The target was the DUF7832 domain-containing protein from Gordonia. Its binding site spanned several helices, short strands and loops, and mixed acidic side chains with aromatic and aliphatic ones.

Target sequence: MTYDDAEWHTDSVIDLGLDESAGAIHIAAFMGWACRRGLVPADDHADAIADATSETDRPTGFVATHFVSQINVNNLTPRGNLFAEQCYDAYLRALPGTELMARYDNDYRVPDTWDTVEEIGALLDELYAEWESQGGRLAER

The starting design was a 75-residue minibinder, with two helices and a C-terminal tail facing the target.

Starting sequence: PSEDEIRQIMIKILNKIISILQKILPFVIKNNKGGSPILTIIIFILEPIIRFLQRILDYLEEGDPEALIPKKFRR

The two are predicted to dock like this:
Amino acid sequence: MTYDDAEWHTDSVIDLGLDESAGAIHIAAFMGWACRRGLVPADDHADAIADATSETDRPTGFVATHFVSQINVNNLTPRGNLFAEQCYDAYLRALPGTELMARYDNDYRVPDTWDTVEEIGALLDELYAEWESQGGRLAER
Amino acid sequence: PSEDEIRQIMIKILNKIISILQKILPFVIKNNKGGSPILTIIIFILEPIIRFLQRILDYLEEGDPEALIPKKFRR
């Protein structure tokens, strides 16, 4: 299962006159957030979690290095996959309505910085909390 | 074994291979800060292999031949 891939956005970013890496910014924000929130398997991706915490490289370099600019079922914990399966489309639909995107016109034009990741991370925190309140958590009994 | 059982075995094997390659790739990238030609070639080969294997996995999971073709999004 592939939730997103920077290659799917290449034509759109080129048509906007942007560098190809612009198609990976929202992917980097999701994976950076997932690393910081324990939704990425630590045993398999310890270096990615460390880099997301230390903010190593630009976010698009980070996601290219560790995740091939994709979001796949192998990149997330079981809980991360439940969230992504149910909420990733809502994440993409919510991005254009954010104050960040109002400043930059769309999600492809936002800066490739960890400040962007943090701002988008606040949206993801809200979506995650709403998802949890609606019974999104795994059964633990 | 049925076709569904064979498909599930292939899915498990591909998941393991992709997981291993995704651990190797960051290690090679981080050890190539000096710009070694050999490590650069390995990175150049590994990234497309991982993407291709992921497309095969998506095809096996979804049963859709278009999973083998990169999607195009317009926003």

Every structure and outcome here was computed, and no binding was measured. Each trial made two swaps in the binder and was compared with the current lead, initially the starting design.

## Trial 1: positions 25 and 74

Leu25→Val changed a first-helix residue that grazed target Ala64, Thr65 and Val68; Arg74→Glu changed a tail residue that brushed target Ser12. The modelled interaction got weaker, with no reliable pose. Glutamate may have been unwelcome near the target's acidic Asp11.

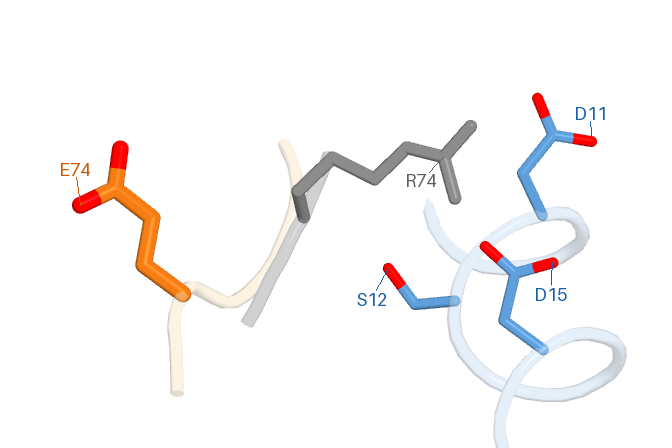
Arg74→Glu near target Asp11, Ser12 and Asp15, with the old side chain gray, the new one orange and target residues blue. In every panel, a dashed line is a polar contact in that particular model; only those that persist from model to model count as bonds in the text.

## Trial 2: positions 30 and 75

Lys30→Arg altered the first helix's salt bridge to target Asp51. Arg75→Lys altered the tail's tip, which paired with target Asp107 and rested on Tyr108. The pair was predicted to be deleterious, and the binder's placement became uncertain. Both charges survived, so side-chain shape probably mattered.

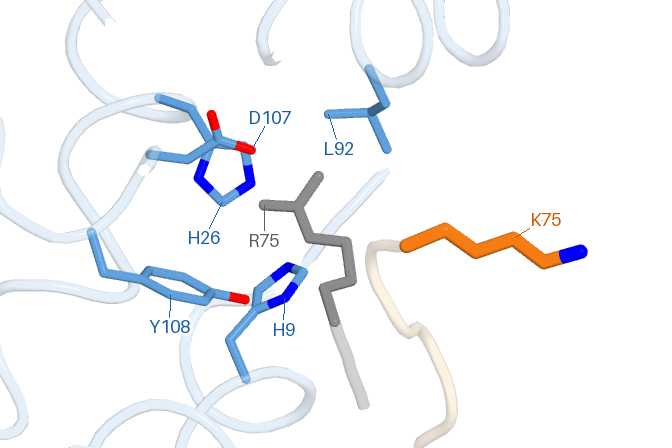
Arg75→Lys near target Leu92, Asp107 and Tyr108.

## Trial 3: positions 26 and 74

Pro26→Arg replaced a first-helix proline lying against target Thr65 and His66, while Arg74→Tyr replaced the light touch on target Ser12. The modelled interaction got stronger, and this design became the current lead.

Arg26 packed against target His45 and His66, whereas Tyr74 only skimmed target Asp11 and Ser12. Binder Leu25 settled onto target Val68 and binder Lys30 paired with target Asp47, though binder Asn15 lost its hydrogen bond to target Asn74. Arginine's reach, or relief of a proline within a helix, may have helped, but neither swap was tested alone.

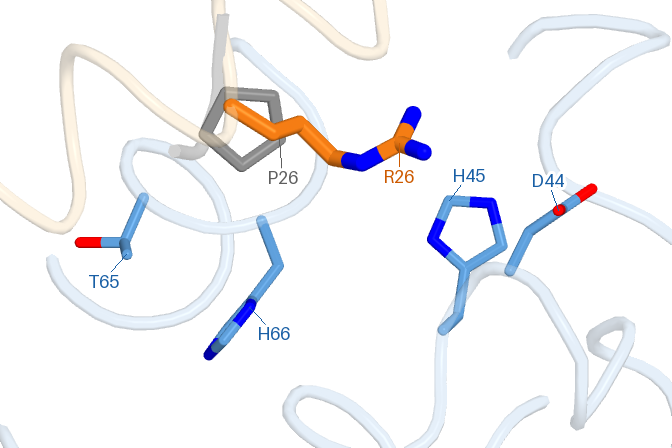
Pro26→Arg near target His45, Thr65 and His66.

## Trial 4: positions 26 and 69

Arg26→Lys changed the residue against target His45 and His66; Ile69→Val shortened a tail residue with no steady target contact. A large predicted loss followed, without a dependable pose. Lysine lacks arginine's flat guanidinium group, which may have suited the histidine rings.

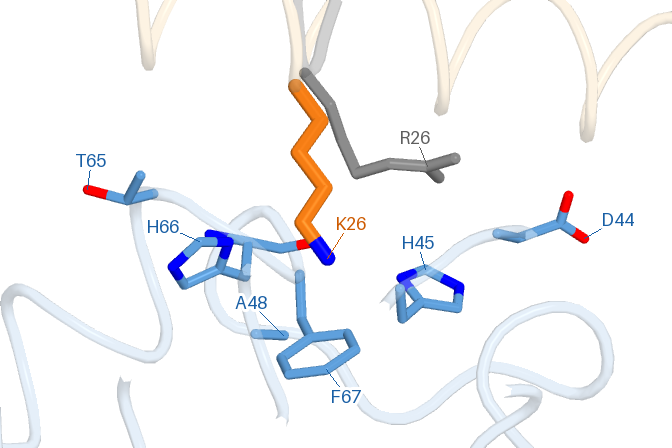
Arg26→Lys near target Asp44, His45 and His66.

## Trial 5: positions 23 and 58

Lys23→Ala removed the first helix's salt bridge to target Asp44, and Asp58→Trp enlarged a second-helix residue that grazed target Met1 and Thr2. By the model, this variant was much less likely to bind, and its position was unresolved. Tryptophan may have crowded the target's N-terminus.

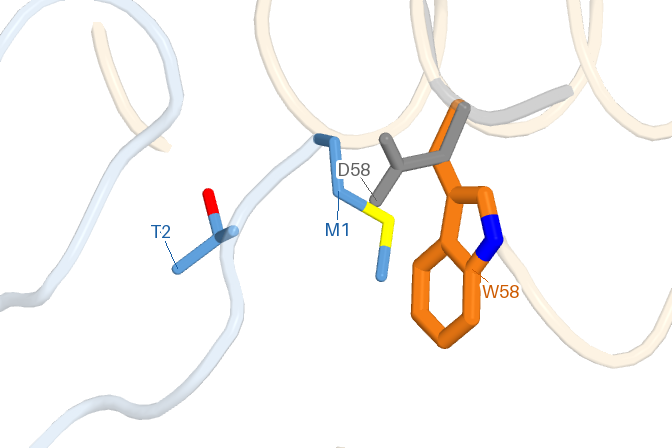
Asp58→Trp near target Met1 and Thr2.

## Trial 6: positions 29 and 75

Ile29→His changed a first-helix contact with target Thr65. Arg75→Lys changed a residue now hydrogen-bonded to the backbone of target Leu92 and resting on Tyr108. The result was a predicted loss, with no trustworthy pose. Histidine's polarity or lysine's shorter reach could have been responsible.

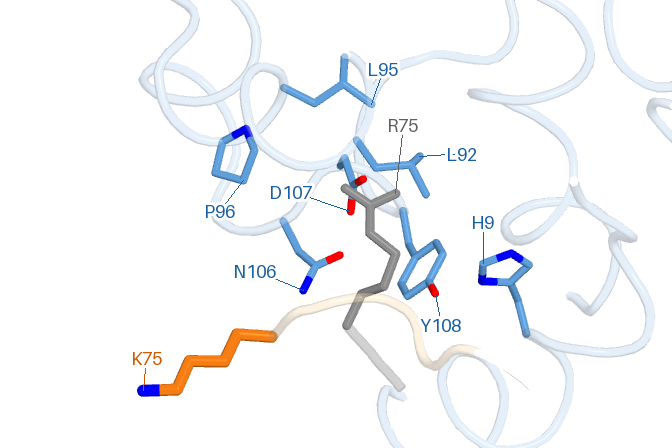
Arg75→Lys near target Leu92, Pro96 and Tyr108.

## Trial 7: positions 29 and 51

Ile29→Met revisited the contact with target Thr65. Arg51→Lys changed a second-helix residue that bridged target Asp5 and Glu7 and hydrogen-bonded to the backbone of Val68. The modelled interaction weakened, and no arrangement was convincing. Lysine's single amino group probably could not serve all those partners.

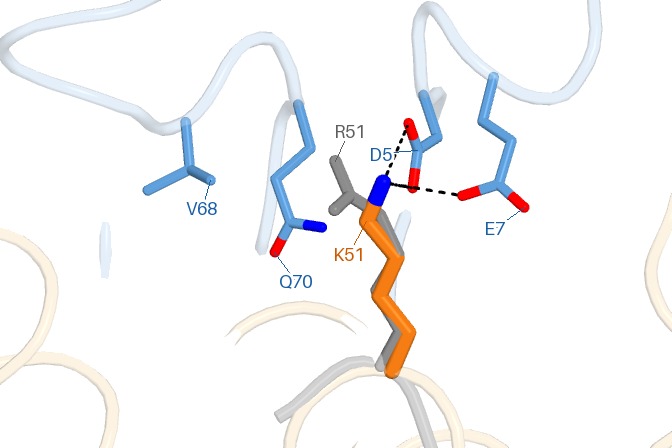
Arg51→Lys near target Asp5, Glu7 and Val68.

## Trial 8: positions 26 and 47

Arg26→Tyr replaced the contact with target His45 and His66, and Glu47→Ser shortened a second-helix residue lying on target Val68. These swaps were predicted to be deleterious, and the docking was uncertain. Serine may have left the valine uncovered, or tyrosine may have fitted the histidines poorly.

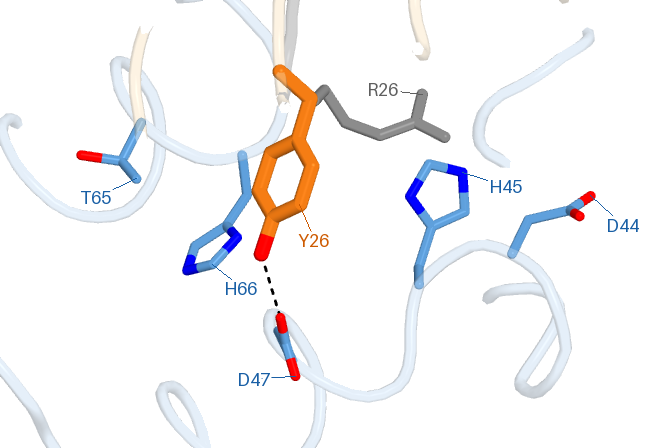
Arg26→Tyr near target His45, Thr65 and His66.

## Trial 9: positions 51 and 58

Arg51→Tyr replaced the partner of target Asp5, Glu7 and Val68; Asp58→Glu lengthened the residue beside target Met1 and Thr2. The modelled interaction became much weaker, with no settled pose. Neutral tyrosine cannot form salt bridges, a likely cost at this acidic patch.

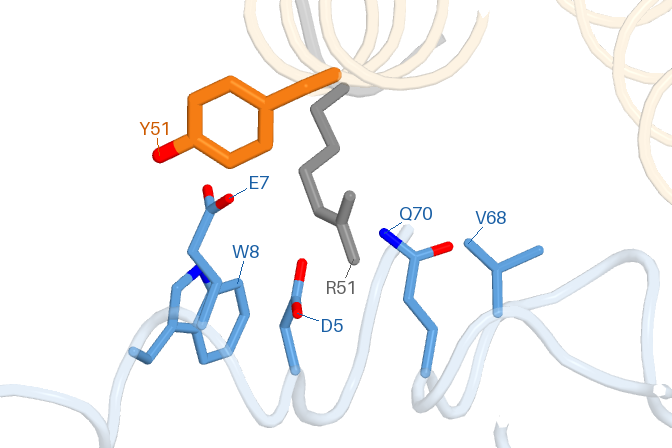
Arg51→Tyr near target Asp5, Glu7 and Val68.

## Trial 10: positions 18 and 71

Ile18→Glu changed a first-helix residue that brushed target Asn74, and Lys71→Phe changed a tail residue lying against target Trp8. The predicted loss was large, and the binder could not be reliably placed. Both swaps made the binder less positive, perhaps a liability against an acidic target.

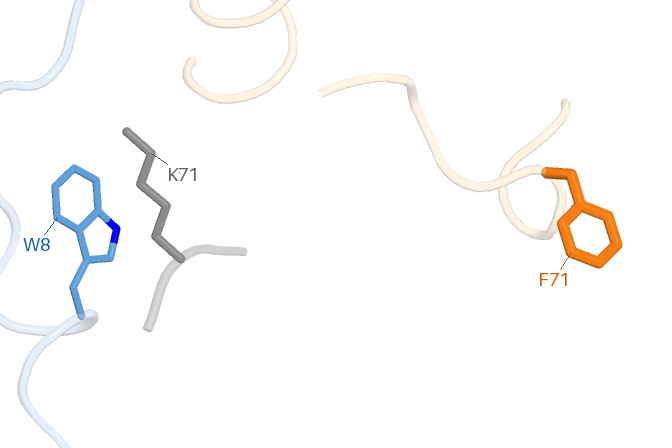
Lys71→Phe near target Trp8.

## Trial 11: positions 23 and 75

Lys23→Ser removed the salt bridge to target Asp44, and Arg75→Ile replaced the residue touching target Leu92 and Tyr108. The pair was predicted to be strongly deleterious, leaving no credible pose. Two positive charges disappeared together, so neither swap could be blamed individually.

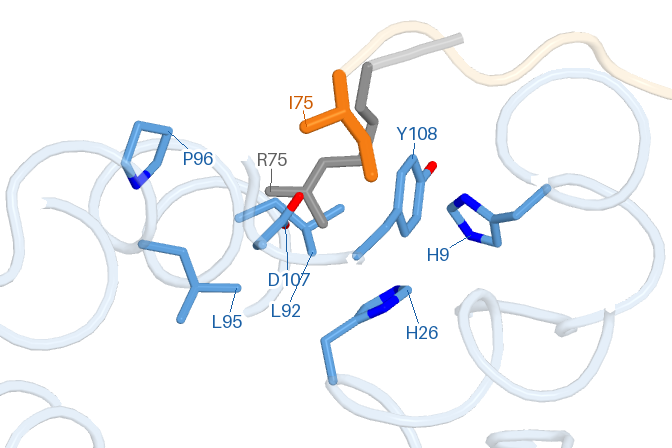
Arg75→Ile near target Leu92, Pro96 and Tyr108.

## Trial 12: positions 71 and 75

Lys71→His altered the contact with target Trp8, alongside Arg75→Lys at target Leu92 and Tyr108. Binding became far less likely by the model, and the pose was indeterminate. Histidine, shorter and mostly neutral, may have covered the tryptophan less well than lysine.

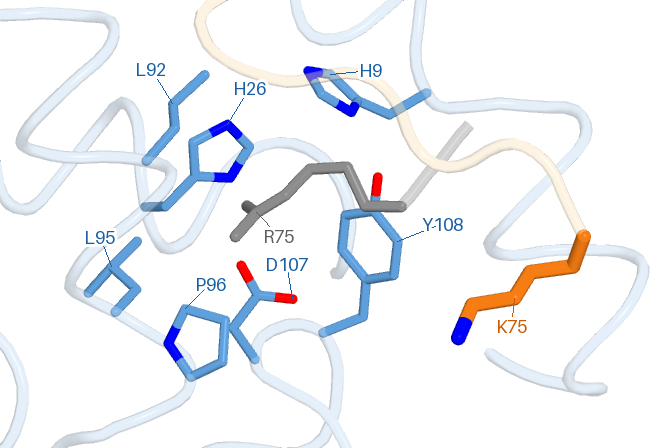
Arg75→Lys near target His26, Leu92 and Tyr108.

## Trial 13: positions 47 and 51

Glu47→Tyr enlarged the residue on target Val68, while Arg51→Asp reversed the charge facing target Asp5 and Glu7. A large predicted loss resulted, with no dependable placement. Repulsion among the carboxylates was a plausible cause, though tyrosine's bulk may have contributed.

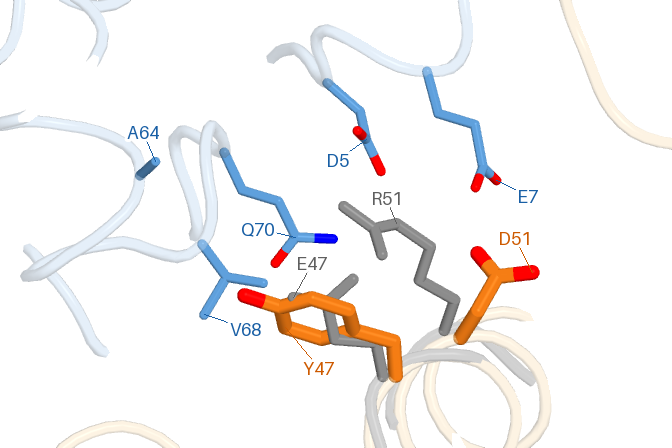
Arg51→Asp and Glu47→Tyr near target Asp5, Glu7 and Val68.

## Trial 14: positions 10 and 29

Met10→Leu changed a first-helix residue without steady target contact, and Ile29→Tyr changed the one on target Thr65. This brought a predicted gain, and both swaps passed into the current lead.

Tyr29 covered target Ala64 as well as Thr65, while Leu10 stayed off the interface. Binder Arg51 added packing against target Asp5, and binder Lys23 lost its salt bridge to target Asp44, suggesting that bridge was dispensable. The broad ring probably helped, although an internal effect of Leu10 could not be excluded.

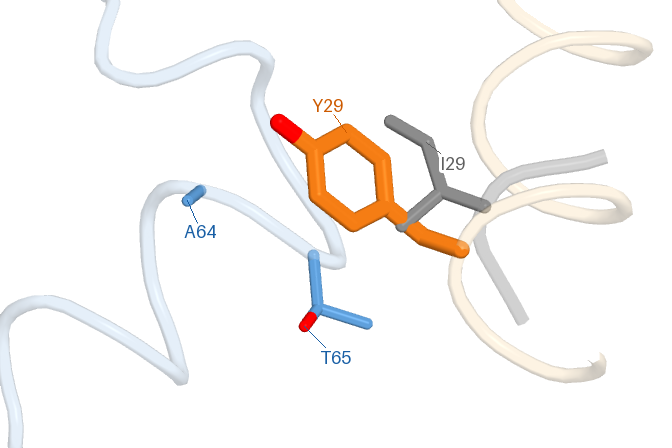
Ile29→Tyr near target Ala64 and Thr65.

## Trial 15: positions 30 and 51

Lys30→His replaced the salt-bridge partner of target Asp47; Arg51→Tyr replaced the residue engaging target Asp5, Glu7 and Val68. The modelled interaction weakened sharply, and no clear pose emerged. Both helices probably lost charge pairing.

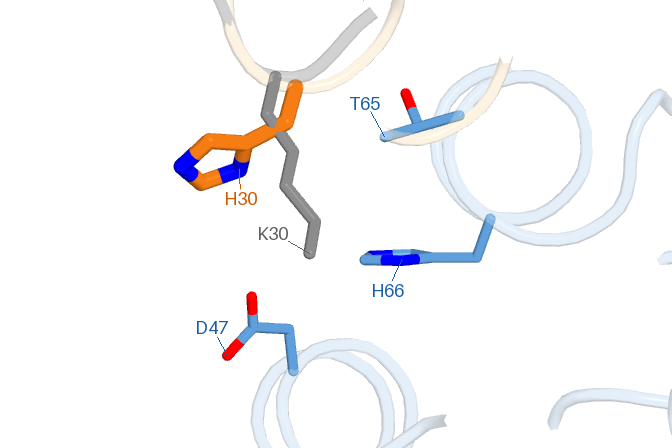
Lys30→His near target Asp47, Thr65 and His66.

## Trial 16: positions 73 and 75

Phe73→Arg changed a tail residue that packed against target Trp8 and His9 and made backbone hydrogen bonds to Trp8 and Ser12. Arg75→Ile replaced a residue then paired with target Asp107 and resting on Tyr108. The swaps were predicted to be strongly beneficial, and both were kept.

Arg73 retained the packing and the backbone bond to target Trp8. It also reached target Tyr88 and Leu92, formed a salt bridge with Asp89 and hydrogen-bonded to the backbone of Tyr3. Ile75 nestled against target His26, Pro96 and Tyr108, bonding to the last through its own backbone. Since Arg75→Ile had also appeared in trial 11's predicted loss, its value probably depended on context, perhaps on Arg73 anchoring the tail.

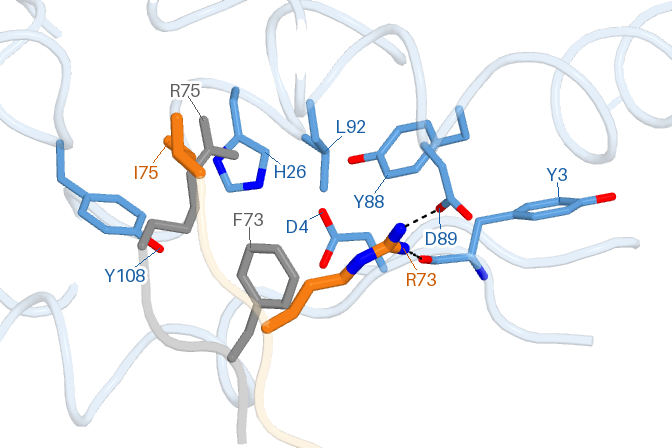
Phe73→Arg and Arg75→Ile near target Tyr3, His26, Tyr88, Asp89, Leu92 and Tyr108.

## What the target wanted

The best design came from trial 16 and carried Leu10, Arg26, Tyr29, Arg73, Tyr74 and Ile75. It had a confidently modelled interface and was predicted to be far more likely to bind than the starting design.

Final sequence: PSEDEIRQILIKILNKIISILQKILRFVYKNNKGGSPILTIIIFILEPIIRFLQRILDYLEEGDPEALIPKKRYI

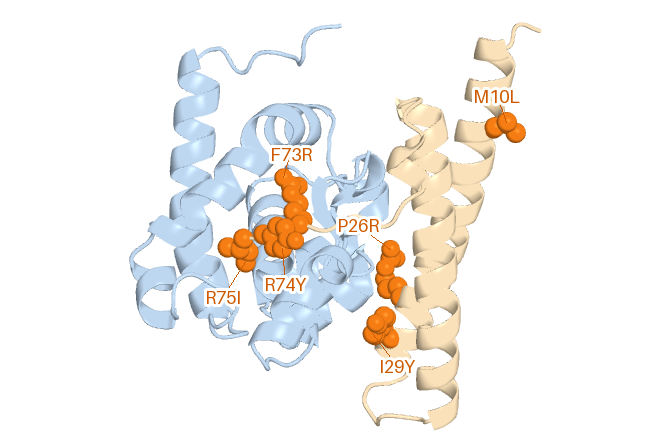
The final complex, with the target pale blue, the binder pale orange and side chains differing from the start as orange spheres.

On the binder's first helix, the predictions favored arginine at 26 against target His66 and a broad ring at 29 over target Ala64 and Thr65. Binder Gln22, Leu25, Glu47 and Ile50 enclosed target Val68. On the second helix, they favored arginine at 51 for target Asp5, Glu7 and the Val68 backbone, with polar Gln54 and Asp58 bonding to target Asn72 and the N-terminus.

In the tail, they favored lysines at 71 and 72 for target Trp8 and Asp11, arginine at 73 reaching target Asp89 past aromatic rings and, in its company, hydrophobic isoleucine at 75.

Although every swap was tested in a pair, the predictions argued against replacing Arg51 or Lys71, adding negative charge near the target's acidic patches, and treating lysine as interchangeable with arginine.